Mutating a nanobody against a putative quinol monooxygenase

The target was a putative quinol monooxygenase from Phenylobacterium sp., possibly a single domain of the protein.

Target sequence: MAVIGLAVLLPSAEGRDAVMKALRDAVPKFHAEAGCELYALHESGDEIVIIEKFTDTASLDLHASGEALKAMRRAMKGLVEVKRSEVLNPLPIGGDAGVL

Starting nanobody (VHH), numbered sequentially along the chain: QVQLVESGGGLVQAGGSLRLSCAASGSVSILYNAGWYRQAPGKQRELVAAIINSWYIKYADSVKGRFTLSRDNAKNTVYLQMNSLKPEDTAVYYCNVRSGGNYWGQGTQVTVSS

Backbone model:
């Protein structure tokens, strides 16, 4: 079963450039991880909103245990707050347009 | 049929250590959002330690340096190693997992005698 996630990050004013650099460095590496189907960054005001999709729990475990994520955490230390994080339950309506 | 099974609480002298475990079963995964809260008599439940979004680890200031959050992904289990325990750590400790819902364990009592 696919794992769909939502994260909302708030960088500090001083840390925003470093957070964006850390994300630019990490996200292509996440895309290369087995079972990463989507890792998409968005802005909403001062917040960074991330929509994630992994093939299954094993793929999520690879991501959660991977060196790219560890490096990103280290680069962002003290510069960002995670305002919200959720695993989402799909409510598919319609065809392909109703699913991620 | 989500179950969070907490263990490891008990009575310990000040300066001692305990290790709490929370094993999640059913469709609930500890990979994204999992952690521990505590509630002392007459007080509000407060965050102790949590893993958020699979990578962000937060500790309450009062436990930082003494408590360590860890997990075993294969067993779908989150741990709280509590060292240098103080009487003010006395509380019921609750496992919390956020995975398509907000799930709580039944709580395990930790009592630290002076």
């Amino acid at each position: 079963m696919a794992v769909i996630g939502l994260a909302v990050l708030l960088p500090s004013a001083e840390g925003r450039d470093a957070v964006m650099k850390a994300l630019r460095d990490a996200v292509p590496k996440f895309h290369a991880e087995a079972g990463c189907e989507l890792y998409a960054l968005h802005e909403s005001g001062d917040e960074i909103v991330i929509i994630e999709k992994f093939t299954d729990t094993a793929s999520l475990d690879l991501h959660a245990s991977g060196e790219a994520l560890k490096a990103m955490r280290r680069a962002m230390k003290g510069l960002v707050e995670v305002k919200r994080s959720e695993v989402l339950n799909p409510l598919p309506i319609g065809g392909d347009a109703g699913v991620l | 049929q989500v179950q969070l099974v907490e263990s490891g609480g008990g009575l310990v002298q000040a300066g001692g250590s305990l290790r709490l475990s929370c094993a999640a079963s059913g469709s609930v995964s500890i990979l994204y959002n999992a952690g521990w809260y505590r509630q002392a008599p007459g007080k509000q439940r407060e965050l102790v330690a949590a893993i958020i979004n699979s990578w962000y680890i937060k500790y309450a200031d009062s436990v930082k340096g003494r408590f360590t959050l860890s997990r075993d992904n294969a067993k779908n289990t989150v741990y709280l190693q509590m060292n240098s325990l103080k009487p003010e750590d006395t509380a019921v400790y609750y496992c919390n997992v956020r995975s398509g819902g907000n799930y709580w364990g039944q709580g395990t009592q930790v009592t630290v005698s002076s």

All structures and binding effects here were computed, and it would take experiments to confirm them.

The first candidate made two mutations in the nanobody, S54→Y in CDR2 and R98→K in CDR3. S54 had only grazed the target's helical residues H63, A64 and L69, while R98 had formed a salt bridge with target E86. The candidate outperformed the starting design in silico and became the baseline. Y54 hydrogen-bonded to target E52 and H63 and packed against both, as well as L60, A64 and L69. K98 lost the salt bridge and only brushed target S85 and V87. The tyrosine was the likelier source of the gain, since its ring and hydroxyl suited a partly hydrophobic, partly polar site that serine had hardly reached.

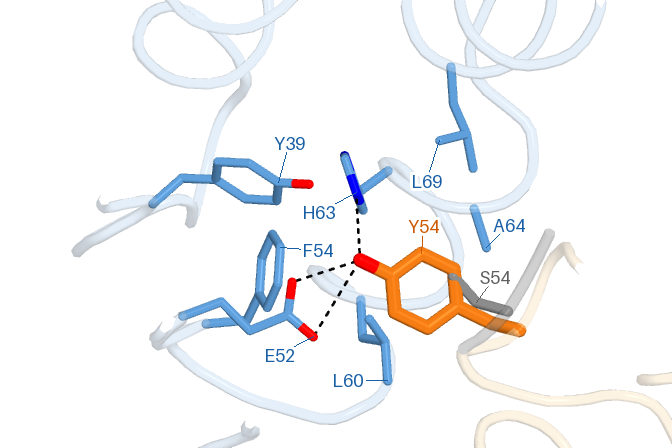
S54→Y near target E52, L60, H63, A64 and L69, with the old side chain in gray, the new one in orange and target residues in blue. Here and below, any dashes link polar atoms that lie close in one sampled model; the description keeps to bonds found in a majority of the models.

The next candidate combined L31→G in CDR1 with Y56→M in CDR2. L31 had rested against L60 and D61 on a target helix, and Y56 against E81 and V82 on a target strand. The result was a large predicted loss, and neither mutation was kept. The model could not place the nanobody with confidence, so there were no new contacts to read. Glycine would have removed the leucine's packing and loosened the loop, while methionine replaced a flat ring with a flexible chain.

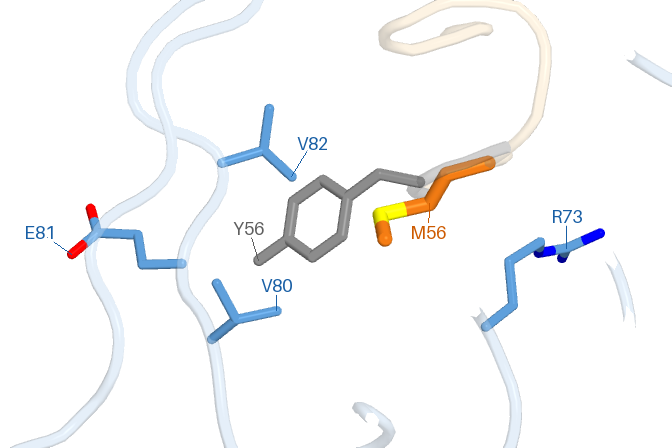
Y56→M beside target R73, V80, E81 and V82.

Y54→F and Y56→F took the hydroxyl off two CDR2 tyrosines. Y54 had hydrogen-bonded to target E52 and H63, and Y56 had packed against target E81 and V82. This candidate came out far behind the baseline in the prediction, with no reliable binding mode. Phenylalanine could not have made the hydrogen bonds at position 54, a plausible cause, although the change at 56 may also have contributed.

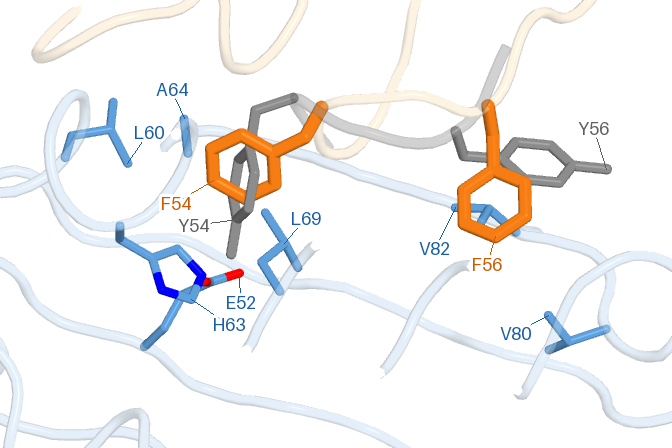
Y54→F and Y56→F among target E52, L60, H63, A64, L69, V80 and V82.

N53→T in CDR2 was paired with G100→R in CDR3. N53 had lain against target S85, and the backbone of G100 had hydrogen-bonded to N89 in a target loop. By the model, the pair was much less likely to bind, and it was dropped. Its placement was too uncertain to show why. A branched threonine or a long, positively charged arginine could each have disturbed the fit along this stretch of the target.

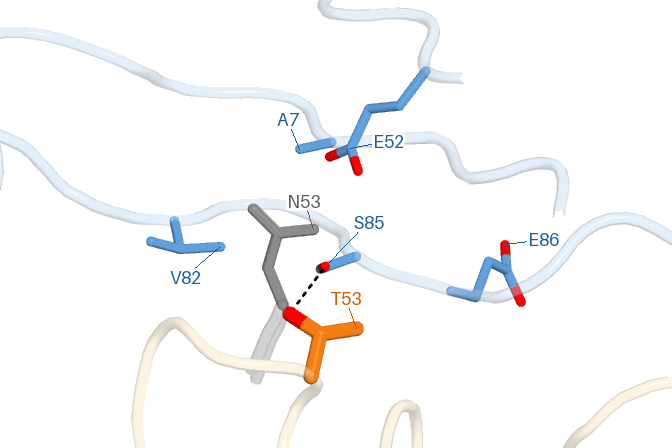
N53→T near target A7, E52, V82, S85 and E86.

Another candidate carried N33→A in CDR1 and Y54→W in CDR2. N33 had hydrogen-bonded to both the backbone and the side chain of target S85, and Y54 had occupied the site between target E52 and the helical residues around H63. It was far inferior by the score, and no dependable complex emerged. Alanine had no polar side chain to offer S85, and tryptophan may have been too wide for the tyrosine's site.

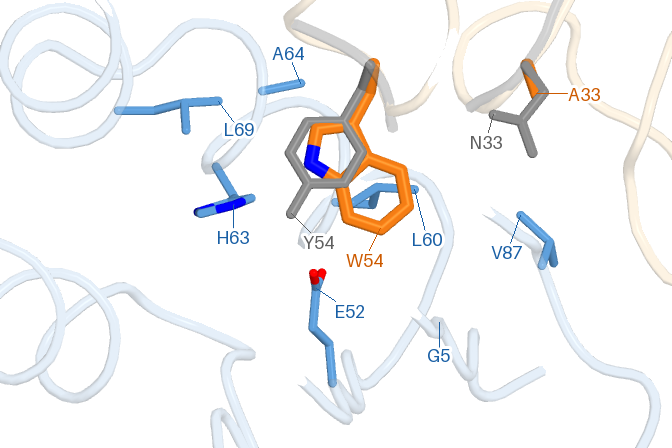
Y54→W and N33→A with target G5, E52, L60, H63, A64, L69 and V87.

I52→H and Y54→S both fell in CDR2. I52 had packed against target V82, while Y54 had bonded to target E52 and H63 and packed against the neighboring helical residues. The candidate badly underperformed the baseline in silico and had no well-defined position on the target. Returning to serine presumably gave up the tyrosine's contacts. The starting design had docked with serine there, however, which cast suspicion on the polar histidine facing a valine as well.

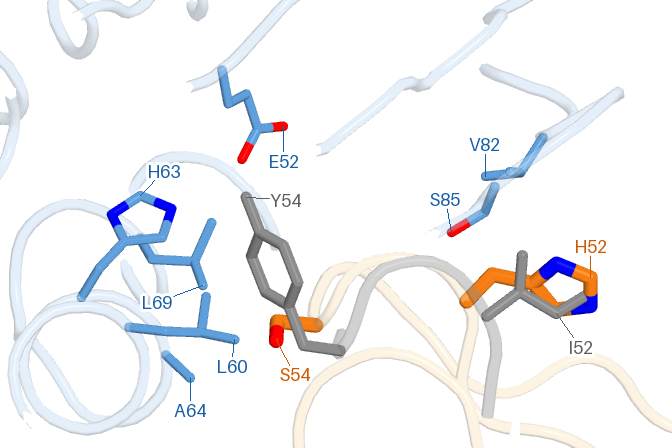
Y54→S and I52→H near target E52, L60, H63, A64, L69, V82 and S85.

N33→F and G100→L put hydrophobic side chains into CDR1 and CDR3. N33 had hydrogen-bonded to target S85, and G100 to target N89 through its backbone. The prediction put this candidate well behind, so the baseline stood. F33 made no lasting contact, and L100 packed against target V3 without the bond to N89. CDR1 also changed partners. Nanobody S29 gained a hydrogen bond to target D61, L31 traded target L60 for A64, and Y32 left target E52 to bond with S85. The new contacts apparently did not make up for the original polar ones.

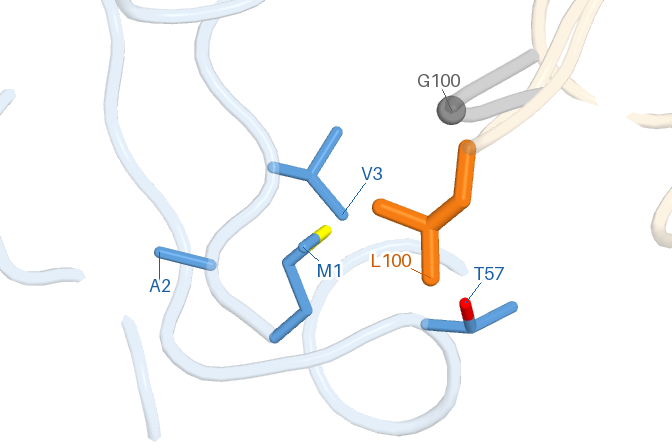
G100→L near target M1, A2, V3 and T57, with the old nanobody laid onto the new pose.

Y32→T in CDR1 came with S99→G in CDR3. Y32 had hydrogen-bonded to target E52 and packed against E52, L60, E86 and V87, whereas S99 had only skimmed target V87. A large predicted loss followed, without a trustworthy pose, and both were discarded. Threonine was probably too short to span the tyrosine's contacts, though extra flexibility from the glycine could not be excluded.

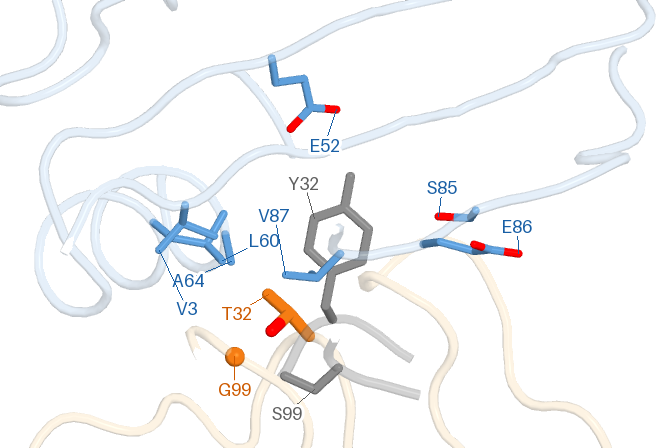
Y32→T and S99→G with target V3, E52, L60, A64, S85, E86 and V87.

I52→Y and Y56→Q changed two CDR2 residues that had both leaned on target V82, with Y56 also touching E81. This version was far less likely to bind, by the model, which found no convincing arrangement for it. Tyrosine may have crowded the space that had held isoleucine, and glutamine would have offered the valine less hydrophobic surface than a ring.

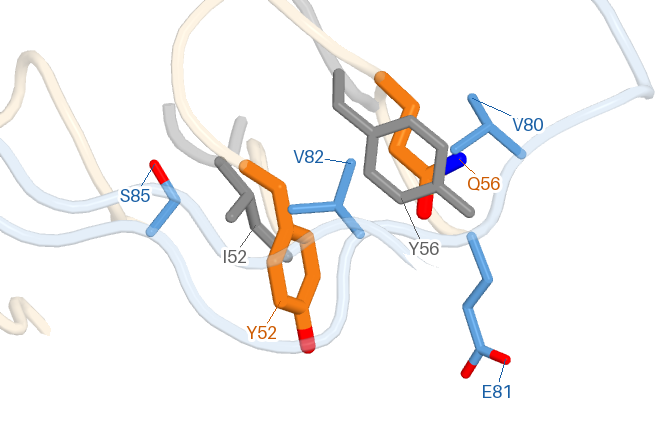
Y56→Q and I52→Y beside target V80, E81, V82 and S85.

In the next candidate, L31→W enlarged the CDR1 residue lying against target L60 and D61, and Y56→D replaced the CDR2 ring lying against target E81 and V82. It proved much inferior by the score, and its docking was unresolved. Aspartate would have put a negative charge near E81 while removing the packing, and tryptophan may have been too bulky against the helix.

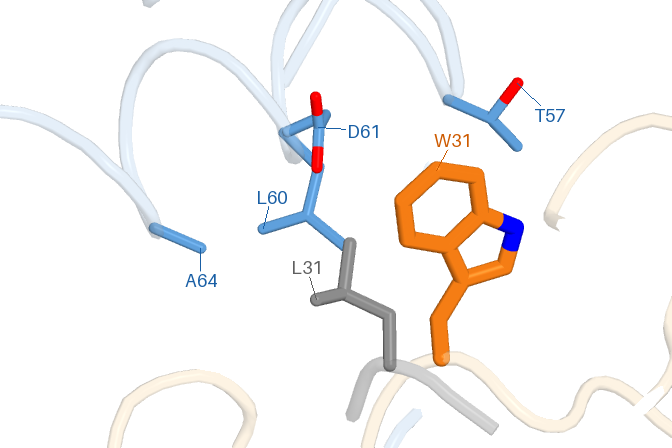
L31→W near target T57, L60, D61 and A64.

N53→T was tried again, this time with G100→Y. In the baseline, N53 touched target S85 and the G100 backbone bonded to target N89. The candidate underperformed by a wide margin in silico and was set aside. The nanobody shifted on the target. T53 hydrogen-bonded to target S85 and packed against S85 and E86, and Y100 bonded to the backbone of target A2. Meanwhile, nanobody L31 lost target L60, and Y32 lost both its bond and its packing with target E52. The same CDR1 contacts had vanished with N33→F and G100→L, suggesting that a bulky residue at 100 might draw the nanobody toward the target's N terminus at their expense.

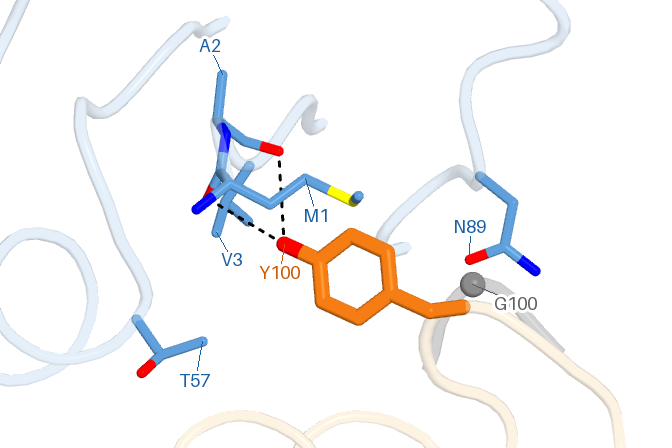
G100→Y near target M1, A2, V3, T57 and N89, with the old nanobody laid onto the new pose.

Y32→F was combined with Y56→D. Y32 had bonded to target E52 and packed against it and L60, E86 and V87, while Y56 had covered target E81 and V82. The pair came out far behind in the prediction, with no credible pose. Phenylalanine kept the ring but lacked the hydroxyl for E52. Since aspartate at 56 had already featured in a large loss, this did not establish how much that hydroxyl mattered.

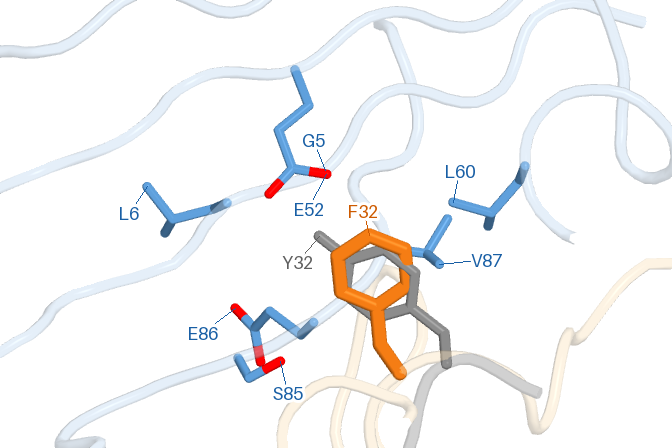
Y32→F among target G5, L6, E52, L60, S85, E86 and V87.

K98→R and G100→E both lay in CDR3, the first restoring the starting residue. K98 had made only glancing contact with target S85 and V87, and G100 had its backbone bond to target N89. This candidate was superior by the score and became the baseline, carrying both mutations forward. R98 recovered the salt bridge with target E86 and hydrogen-bonded to the backbone of S85, while E100 kept the backbone bond to N89. Arginine's broad guanidinium group could engage two partners where lysine had held neither, making it the more plausible contributor. The glutamate added no evident contact.

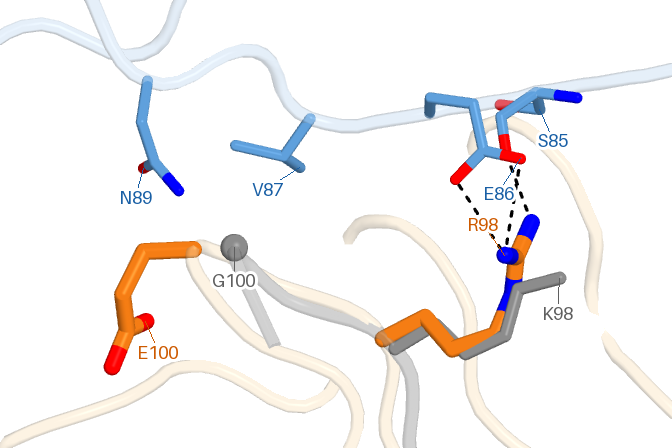
K98→R and G100→E beside target S85, E86, V87 and N89.

I52→L and K58→D followed, both in CDR2. I52 had packed against target V82, and K58 had been at the fringe of target E81. The outcome was a predicted gain, and both mutations entered the baseline. L52 still packed against V82, and D58 had no persistent target contact. Nanobody N33 gained packing with target S85 and N53 with target A7, while Y32 lost a contact with target V3. Leucine's different branching may have let its neighbors settle closer, but the contacts did not clearly explain the gain or assign it to either mutation.

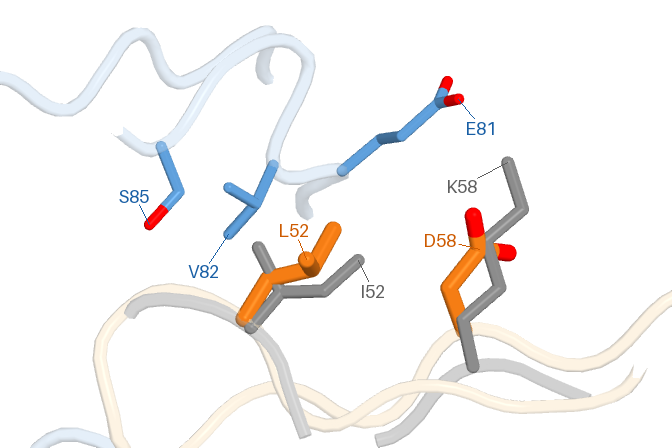
I52→L and K58→D near target E81, V82 and S85.

Y56→N and I57→L altered adjacent CDR2 positions. Y56 had packed against target E81 and V82, and I57 had made no consistent contact. By the model, this candidate was much less likely to bind than the new baseline, and it could not be positioned reliably. Losing the ring seemed the likelier cause, because the other swap was conservative, although I57 might have supported the loop's shape.

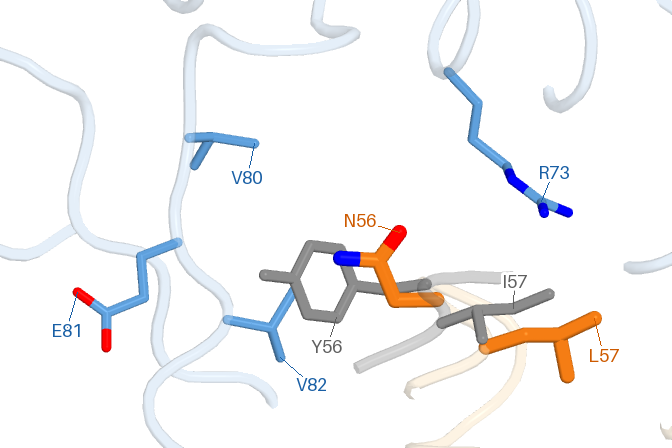
Y56→N and I57→L near target R73, V80, E81 and V82.

N33→H in CDR1 was joined by L52→Q in CDR2. N33 had hydrogen-bonded to and packed against target S85, and L52 had sat against target V82. The candidate strongly underperformed in silico and gave no settled complex. Histidine may not have reproduced the asparagine's bonding geometry, and glutamine brought a polar amide to a hydrophobic contact.

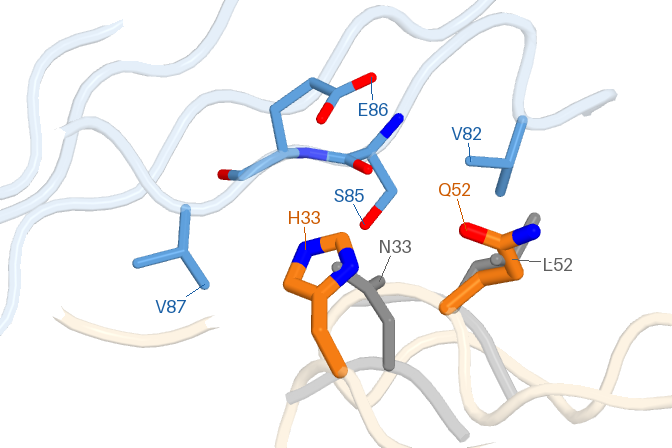
N33→H and L52→Q beside target V82, S85, E86 and V87.

Y56→R and R98→S added an arginine to CDR2 and took one from CDR3. Y56 had rested on target E81 and V82, while R98 had held target E86 and the backbone of S85. This was a large predicted loss, with the binding mode left uncertain. Serine could not have kept the salt bridge, and any attraction between R56 and target E81 was apparently too little to offset the changes.

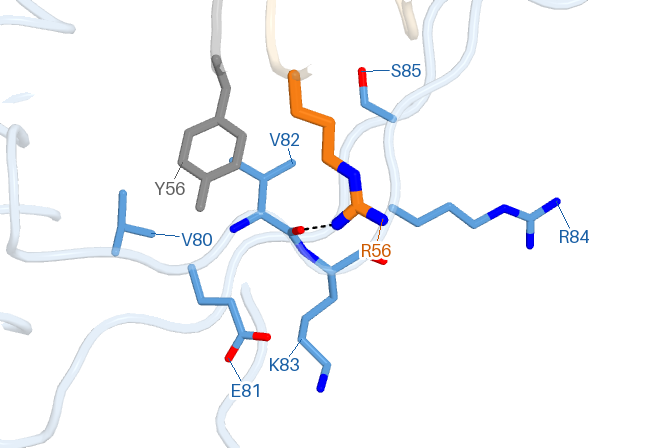
Y56→R near target V80, E81, V82, K83, R84 and S85.

N53→L in CDR2 came with the reversion E100→G in CDR3. In this baseline, N53 packed against target A7, hydrogen-bonded to target E52 and bonded through its backbone to S85, while the E100 backbone bonded to target N89. The candidate came out about level in the prediction, so the baseline was retained. L53 lost the bond to E52 but packed against A7 and V82, both backbone bonds survived, and nanobody Y32 regained target V3. Hydrophobic packing may have compensated for the lost hydrogen bond. The result also fitted a minor role for the glutamate side chain at 100.

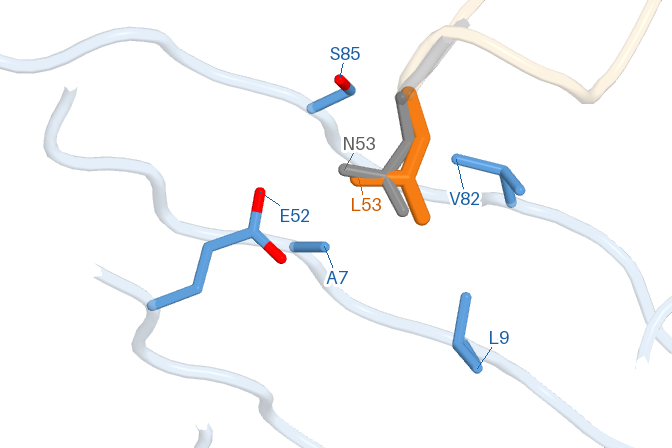
N53→L among target A7, L9, E52, V82 and S85.

L52→T and Y54→F were made together in CDR2. L52 had packed against target V82, and Y54 had bonded to target E52 and H63 while packing against L60, A64 and L69. The candidate was far inferior by the score, lacked a dependable pose and was not kept. Threonine offered the valine a smaller, more polar surface, and phenylalanine again removed the hydroxyl at 54. Either could have been responsible.

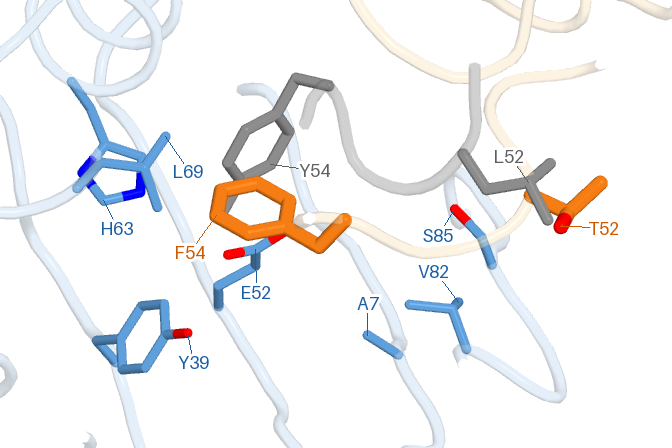
Y54→F and L52→T near target A7, Y39, E52, H63, L69, V82 and S85, with the variant laid onto the earlier design's pose.

The best design overall was the baseline carrying I52→L, S54→Y, K58→D and G100→E, with R98 restored. It far outperformed the starting nanobody in silico, and its interface was modelled with confidence.

Final nanobody: QVQLVESGGGLVQAGGSLRLSCAASGSVSILYNAGWYRQAPGKQRELVAAILNYWYIDYADSVKGRFTLSRDNAKNTVYLQMNSLKPEDTAVYYCNVRSEGNYWGQGTQVTVSS

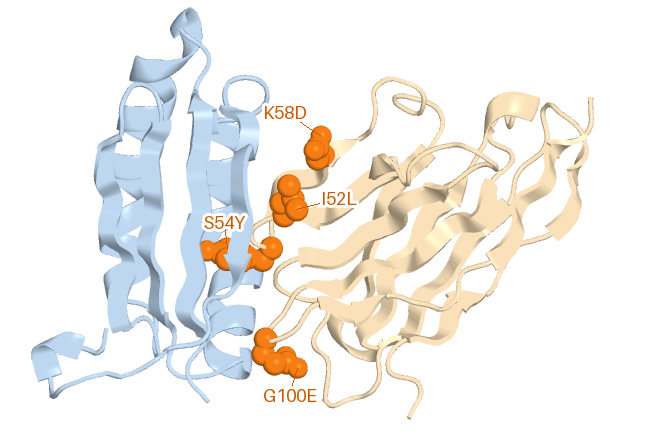
The whole final complex, with the target in pale blue, the nanobody in pale orange and the side chains that differ from the start as orange spheres.

Taken together, the predictions favored nanobody tyrosines at 32 and 54, both hydrogen-bonding to target E52. Y32 also packed against target G5, L60 and V87, while Y54 bonded to H63 and lay against the surrounding helical residues. Along the target's strand, they favored asparagine at nanobody position 33 for S85 and arginine at 98 for E86 and the S85 backbone. Around target V82, they favored a medium-sized aliphatic residue at nanobody position 52 and tyrosine at 56. Leucine at 31 covered target L60 and D61. Two nanobody residues that were never mutated completed the interface, W55 against target L69, M72, R73, M76 and V82, and framework N73 bonded to target D61.

There appeared to be some latitude at nanobody position 53, with asparagine or leucine, and at 100, where glycine or glutamate kept the backbone bond to target N89. The predictions disfavored candidates that replaced Y32, Y54 or Y56, even with phenylalanine, as well as those that replaced L31 or N33, put a polar or aromatic residue at 52 or threonine at 53, or put leucine, tyrosine or arginine at 100. Because every mutation came with a partner, these remained inferences from pairs. The preferred pattern was close hydrophobic packing that preserved the polar links to target E52, H63, S85 and E86.